# Reading a minibinder's interface with deoxyribose-phosphate aldolase

The surface covered here is a mostly helical patch of Corynebacterium deoxyribose-phosphate aldolase, with small and hydrophobic side chains bordered by charged ones. The binder is an 84-residue design with three helices. Nothing is measured in a lab: every structure and outcome is computed.

Target sequence: MVLTPTRVDIPAALAQARSTGEKVVLPAGWVQPTEGLYDGATVIAAVAYPTGTSHSLIKATEARFAVQCGASEILLALDASATEENALIADIMAVREAVSEQVPVWLHEGFAGQVPQHVQDLTGARVLHVAGVGGLL

Starting binder sequence: HRDRARRRRRRRRALRRLVKEAIRSKDSKLIKSFLAIFEALREIARAELRQNSSGGDSSSSSRSERRRIRFLEELIRFIRKGLA

Structure prediction before any mutation:
């Protein structure tokens, strides 16, 4: 359902996405350099992918900037080493508050177990299973 | 089915609770992180609102940003009062 191109394959992936309705997942840092190429394709920016170990402030500002540069949706990587539910919720909510309510926020579970359903309900973010973002991971 | 405004209000209530609990428990690291995040997001929202002024203040996007700023300012006040 999603395309995860390498950097050189981004134009081909966008063309395919426009044709098929598939979405393109890019590392968040690739969104600004490719702004203007999307032409109706839906781009998901992968924030802190795959380890999710960036500080929540960095995740939130990365998500906000990616949306400002043309990303339509966010995929947020979660830190497998986080041991407290309140810290997990705070991390997700920082990103949720950084972007418009119309922007879907997806969760990448990373190497951790499943995100509890009540956390997804509370934050309004849902798990999306994606691998190989950027053709690397 | 889903009401975006209802979900936003529920989410914001939960965040309020987390902030108040961090203050009550004197969790200095979480409080410091919250303050930095909320102040940065507030300034970003303020900058977005200024850039959109040519489109008028009544737009749906501008109303959403003003609502976000008010919410962030509330949270910042809770933190600053809690640290006083």
């Amino acid at each position: 359902m999603v395309l995860t191109p390498t950097r050189v394959d981004i134009p081909a992936a966008l063309a395919q996405a426009r044709s098929t309705g598939e979405k393109v997942v890019l590392p968040a840092g690739w969104v600004q350099p490719t702004e203007g190429l999307y032409d109706g394709a839906t781009v998901i920016a992968a924030v802190a992918y795959p380890t999710g170990t960036s500080h929540s402030l960095i995740k939130a500002t990365e998500a906000r900037f990616a949306v400002q540069c043309g990303a339509s949706e966010i995929l947020l990587a979660l830190d497998a080493s986080a041991t407290e539910e309140n810290a997990l919720i705070a991390d997700i909510m920082a990103v949720r508050e950084a972007v418009s309510e119309q922007v879907p926020v997806w969760l990448h579970e990373g190497f951790a177990g499943q995100v509890p359903q009540h956390v997804q309900d509370l934050t309004g973010a849902r798990v999306l299973h994606v691998a190989g973002v950027g053709g690397l991971l | 089915h889903r009401d975006r405004a209802r979900r936003r209000r529920r989410r914001r209530r939960a965040l309020r609770r987390l902030v108040k609990e961090a203050i009550r428990s004197k969790d200095s690291k979480l409080i410091k992180s919250f303050l930095a995040i909320f102040e940065a997001l507030r300034e970003i929202a303020r900058a977005e609102l200024r850039q959109n002024s040519s489109g008028g203040d009544s737009s749906s996007s501008s109303r959403s940003e003003r609502r976000r700023i008010r919410f962030l300012e509330e949270l910042i006040r809770f933190i600053r009062k809690g640290l006083a």

Substitutions are always in the binder. Each mutant is built on and compared with the reference, the best design so far.

## R4Y+L41K

R4, in helix 1, rests against target Q102, while L41, in helix 2, lies on target E97 and A98. Can tyrosine and lysine take over?

The pair is predicted to be harmful, and the binder has no dependable placement. Lysine might pair with target E97, but losing leucine's hydrophobic cover could cost more. The effect of R4Y cannot be separated out.

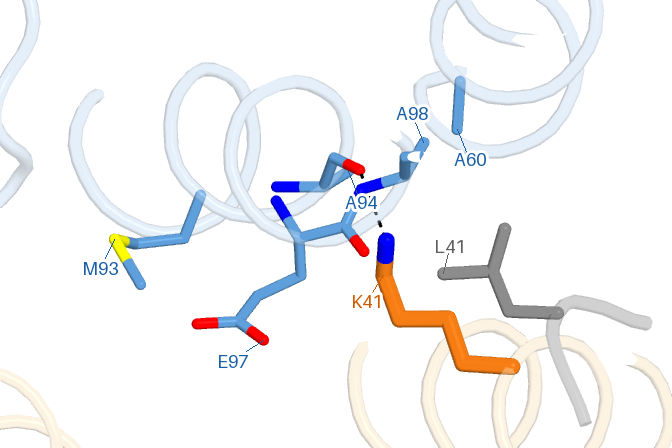
L41K near target A94, E97 and A98, with the old side chain gray, the new one orange and target residues blue, as in all close-ups. Here and below, any dashes link polar atoms that lie close in one sampled model; some don't hold up in repeat predictions, and the text doesn't count them.

## R8A+L18I+F71V

R8 grazes target E101, L18 meets target N86 and I89, and F71 in helix 3 leans on target E97. What happens when two side chains shrink and one changes its branching?

The mutant ranks worse, with no clear docking arrangement. Trimming two contacts at once may remove too much support.

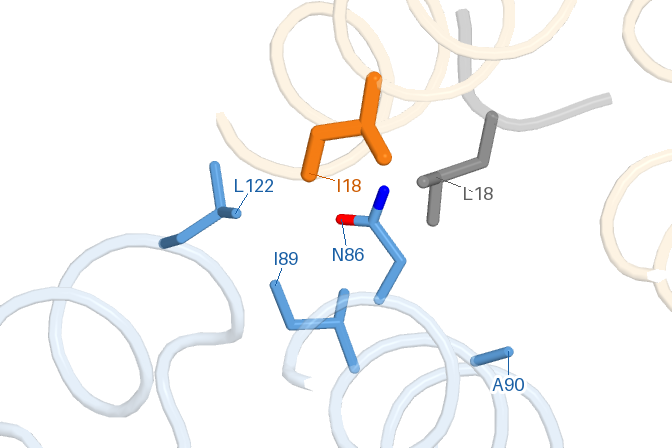
L18I near target N86, I89, A90 and L122.

## R4E+R12Y+A47E

R4 touches target Q102, R12 forms a salt bridge with target E97, and A47 has no lasting contact. How does a less positive binder fare?

It is disfavored by the calculation, and its position is uncertain. Removing arginines and adding glutamates may suit the acidic stretch at target E97 and E101 poorly.

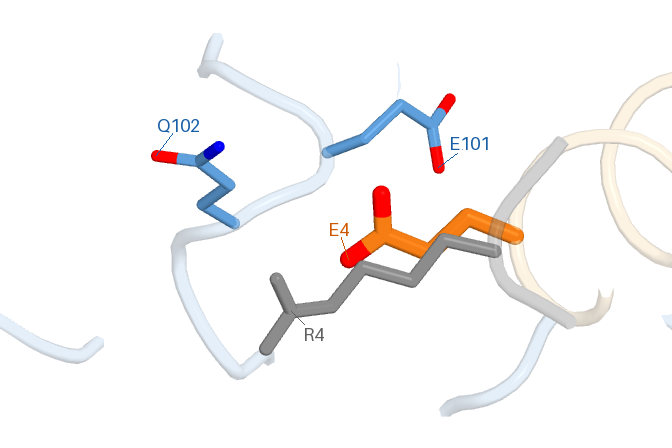
R4E near target E101 and Q102.

## A14H+R68K

A14 sits against target L122. R68 donates a hydrogen bond to the backbone of target E97, but lies near the like-charged target R64. Do histidine and lysine fit?

Together they are predicted to destabilize the complex, and no reliable model of it emerges. Histidine may crowd the leucine, or lysine may fail to reproduce arginine's hydrogen bonding.

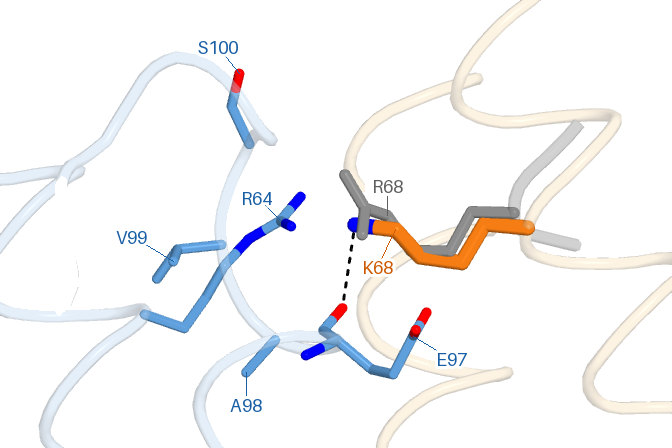
R68K near target R64, E97, A98 and V99.

## R4S+I37V

R4 contacts target Q102, and I37 nestles among target S56, L57 and A94. What does shortening both do?

It is expected to enhance affinity greatly, and this mutant becomes the reference. S4 only brushes target E101, while V37 keeps the same partners as isoleucine. One less methylene may let helix 2 sit more comfortably, but the contacts do not explain so large a gain, and neither substitution is tested alone.

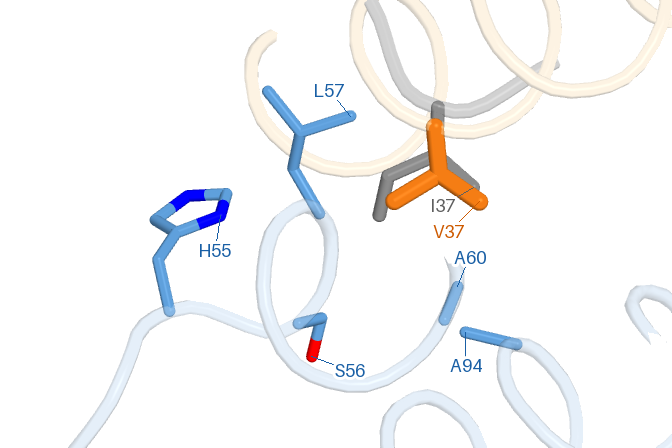
I37V near target S56, L57 and A94.

## A14D+L30D

A14 adjoins target L122, and L30 just reaches target A90. Can aspartate serve at both sites?

The mutant ranks far worse and has no well-defined position on the target. A carboxylate beside a nonpolar group gives up water without gaining a partner, a likely cost here.

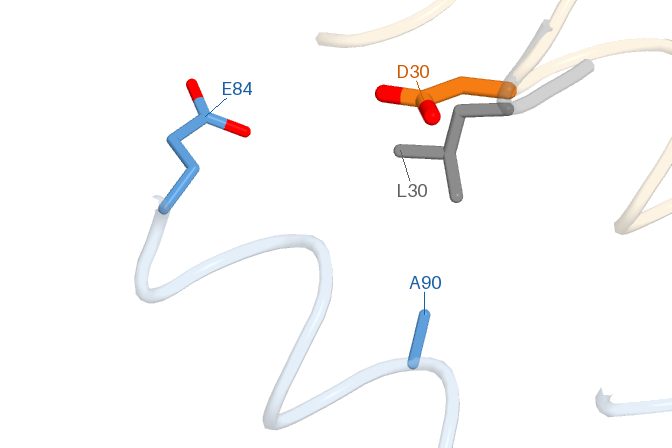
L30D near target E84 and A90, with the mutant laid onto the reference's pose.

## L15M+A36Y+V37N

L15 lies against target M93, A36 skims target L57, and V37 contacts target S56, L57 and A94. How are methionine, tyrosine and asparagine received?

They are predicted to be very harmful, leaving the docking unresolved. Asparagine brings a polar amide into a largely nonpolar site, and the neighboring tyrosine could add crowding.

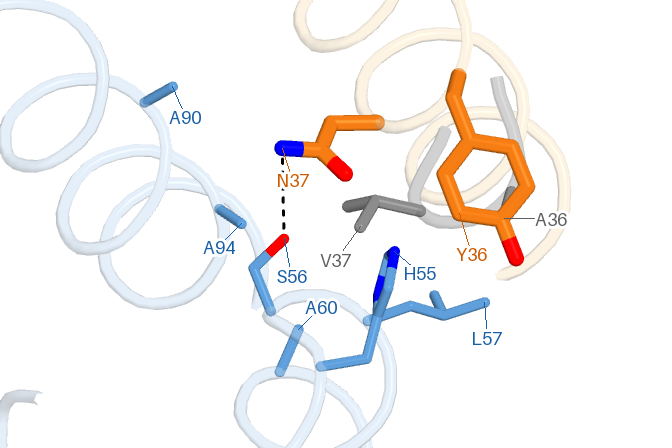
V37N and A36Y near target S56, L57 and A94.

## R8A+A14I

In this reference, R8 rests on target E101 and A14 on target L122. What comes of shrinking one and enlarging the other?

The calculation disfavors the exchange. A8 still meets target E101, and I14 reaches both target M93 and L122. Elsewhere, new contacts include a salt bridge from binder E48 to target R64, but binder L15 loses target M93. Isoleucine may displace its neighbor instead of filling empty space, though the lost charge at position 8 could also matter.

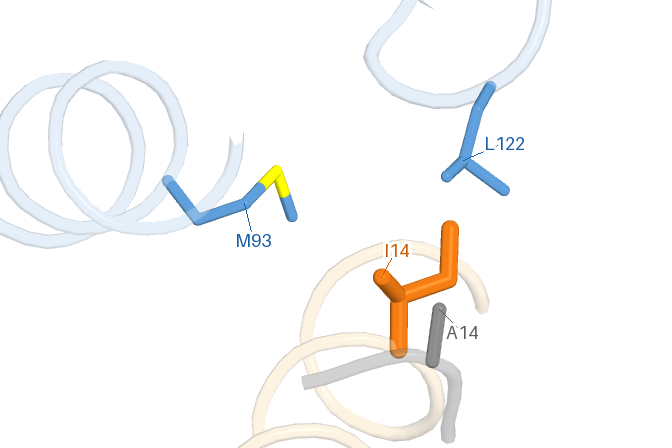
A14I near target M93 and L122.

## A36Q+A40Y+L41P

A36 and A40 lightly touch target L57, and L41 covers target E97 and A98. Can this stretch take glutamine, tyrosine and proline?

The combination is predicted to destabilize the complex severely, and no trustworthy placement is found. Proline lacks the backbone hydrogen needed within a helix, so it may distort helix 2 as well as remove leucine's contacts.

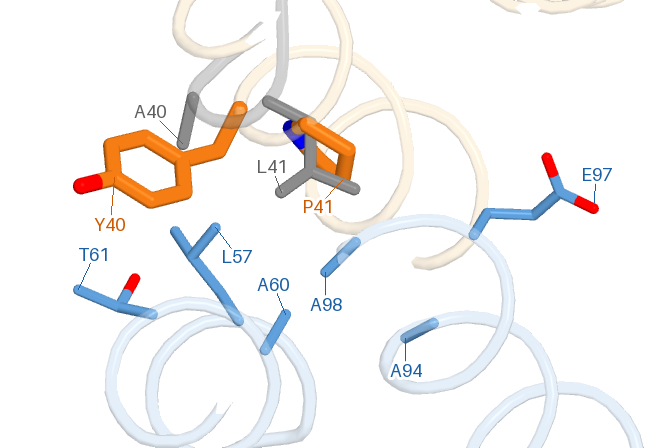
L41P and A40Y near target L57, E97 and A98.

## L30E+L41P+R68H

L30 grazes target A90, L41 lies over target E97 and A98, and R68 bonds to the backbone of target E97. What follows from changing all three?

The mutant ranks much worse, without a settled binding geometry. Proline at 41 is again a suspect, although the shorter histidine may also miss the target backbone.

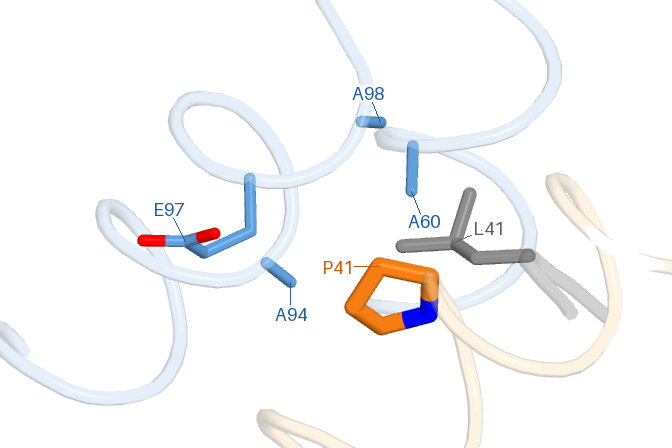
L41P near target A94, E97 and A98.

## R12Y+L18I+I44F

R12 pairs with target E97, L18 touches target N86, I89 and A90, and I44 meets target R64. How do two aromatic rings and a rebranched side chain fare?

They are predicted to be helpful, and all three are carried into the new reference. The binder shifts. Y12 lies against target M93 and hydrogen-bonds to target E97, I18 keeps target N86 and I89, and F44 spreads across target A60, T61, R64 and A98. Binder E65 and F71 lose their contacts, while binder R68 escapes the like charge of target R64.

Broader coverage by the rings is a plausible reason, though no substitution is isolated. R12Y and L18I both appeared in lower-ranking mutants, so a group's outcome need not describe each member.

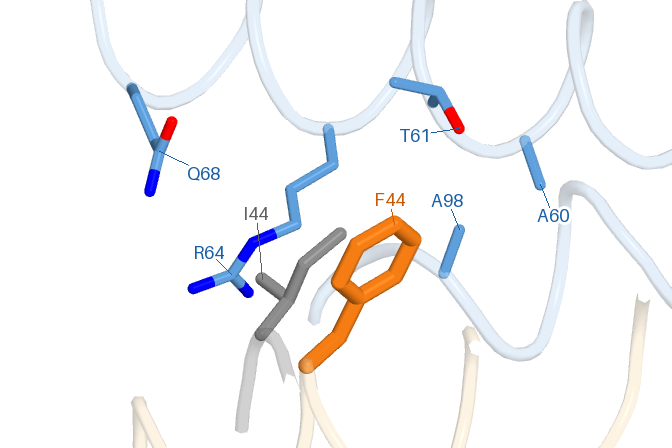
I44F near target A60, T61, R64 and A98.

## F34Q+E39T+S64A

F34 contacts target A90, E39 has no regular partner, and binder S64 brushes target E101. What do glutamine, threonine and alanine change?

The set is predicted to be harmless, with no gain, so the reference stays. None of the new residues keeps a contact, and binder Y12 loses target E97. Binder R11 gains hydrogen bonds to the backbone of target L122 and T123, which may compensate. The ring at 34 seems dispensable in this setting.

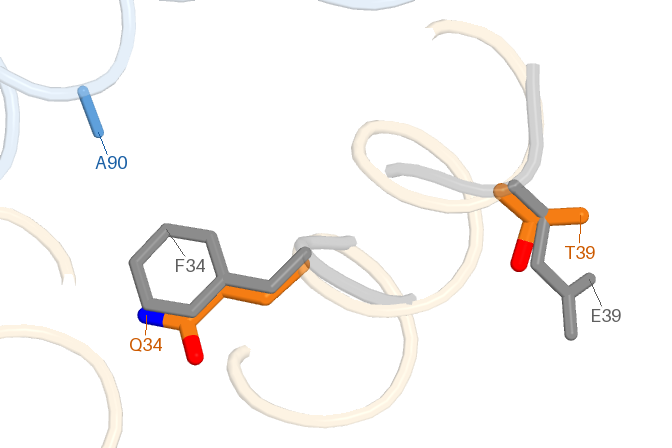
F34Q and E39T, shown with target A90.

## S4E+E48D

S4 now has no persistent contact, while E48 leans on target R64 and forms a salt bridge with it. Does adding one acid and shortening another matter?

The mutant ranks about level with the reference and is not kept. D48 preserves the bridge, and E4 touches target E101 despite their like charges. Position 48 apparently accepts either acid, and the repulsion at the edge may be softened by water.

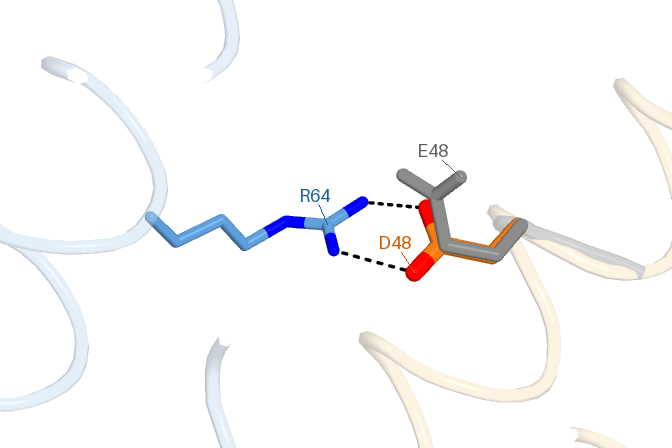
E48D near target R64.

## F34W+R68A

F34 rests on target A90. R68 now forms salt bridges with target E97 and E101 and hydrogen bonds to the backbone of target E97 and V99. Can tryptophan and alanine stand in?

The pair is expected to reduce affinity sharply, and the binder's placement becomes unreliable. Alanine can make none of arginine's polar links, a likely cause, although tryptophan's bulk may contribute.

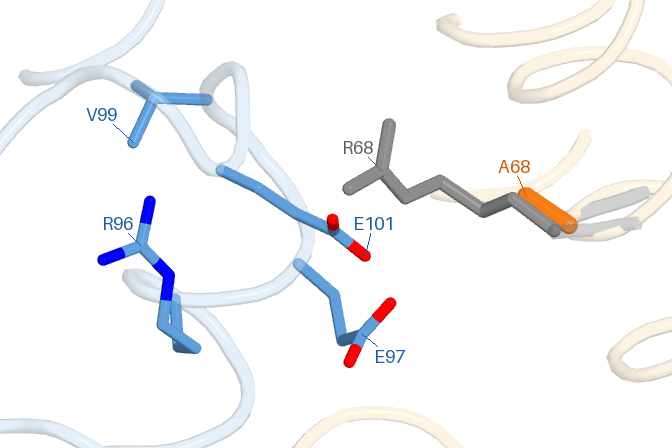
R68A near target E97, V99 and E101.

## V37I+L41Y

V37 sits among target S56, L57 and A94, with L41 a turn away on target E97 and A98. What does enlarging both do?

It is strongly disfavored by the calculation, which yields no convincing complex. Extra bulk may hold helix 2 off the target. The result fits the earlier gain with I37V, but tyrosine could account for it alone.

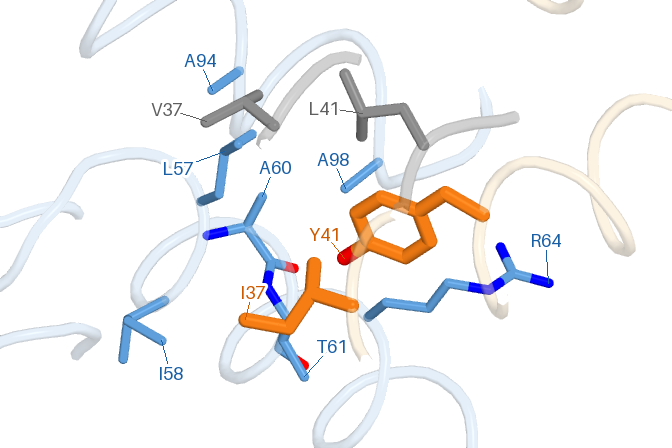
L41Y and V37I near target L57, A60, A94 and A98.

## L30F+I76V+K81E

L30, I76 and K81 all lack consistent target contacts in this reference. What happens when they change?

The mutant ranks worse. F30 reaches target A87 and A90, while V76 and E81 stay out of contact. Binder Y12 loses target E97, and binder L15 loses target A90. The same losses were tolerated with F34Q+E39T+S64A, so they do not fully explain the outcome.

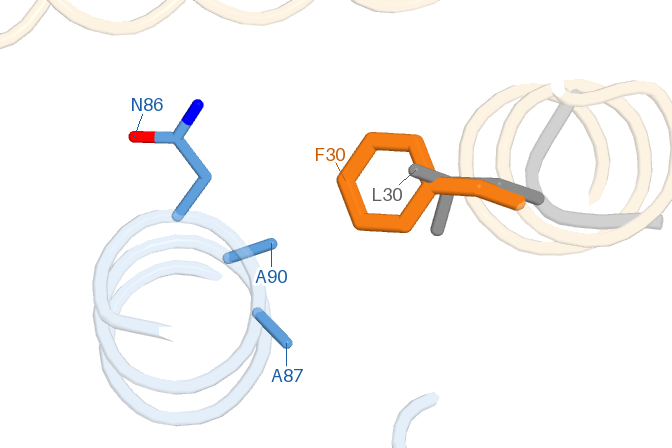
L30F near target N86, A87 and A90.

## What the target wants

The best design combines R4S+I37V with R12Y+L18I+I44F. It ranks far better than the start, and its interface is predicted with confidence.

Final binder sequence: HRDSARRRRRRYRALRRIVKEAIRSKDSKLIKSFLAVFEALREFARAELRQNSSGGDSSSSSRSERRRIRFLEELIRFIRKGLA

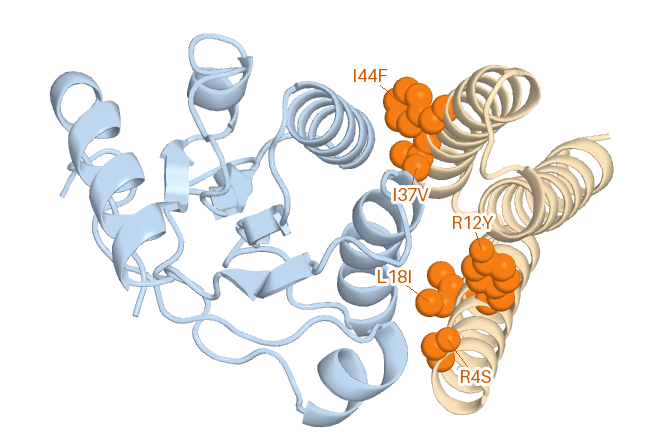
The final complex, with the target pale blue, the binder pale orange and side chains that differ from the start as orange spheres.

The predictions favor a nonpolar center on helix 2: compact V37 by target L57 and A94, L41 over target E97 and A98, and aromatic F44 across target A60, T61 and R64. On helix 1, they favor small A14 by target L122, hydrophobic L15 and I18 along target I89 to M93, and Y12 spanning target M93 and E97.

Around this center, they favor complementary charges: binder R11 and R68 facing target E97 and E101, and an acid at binder position 48 facing target R64. Binder positions 4 and 34 look more permissive.

The calculations disfavor mutants that enlarge or charge position 14, put a polar or larger residue at 37, or replace L41 or R68, with proline in helix 2 a particular risk. Since substitutions always come in groups, each of these preferences remains an inference.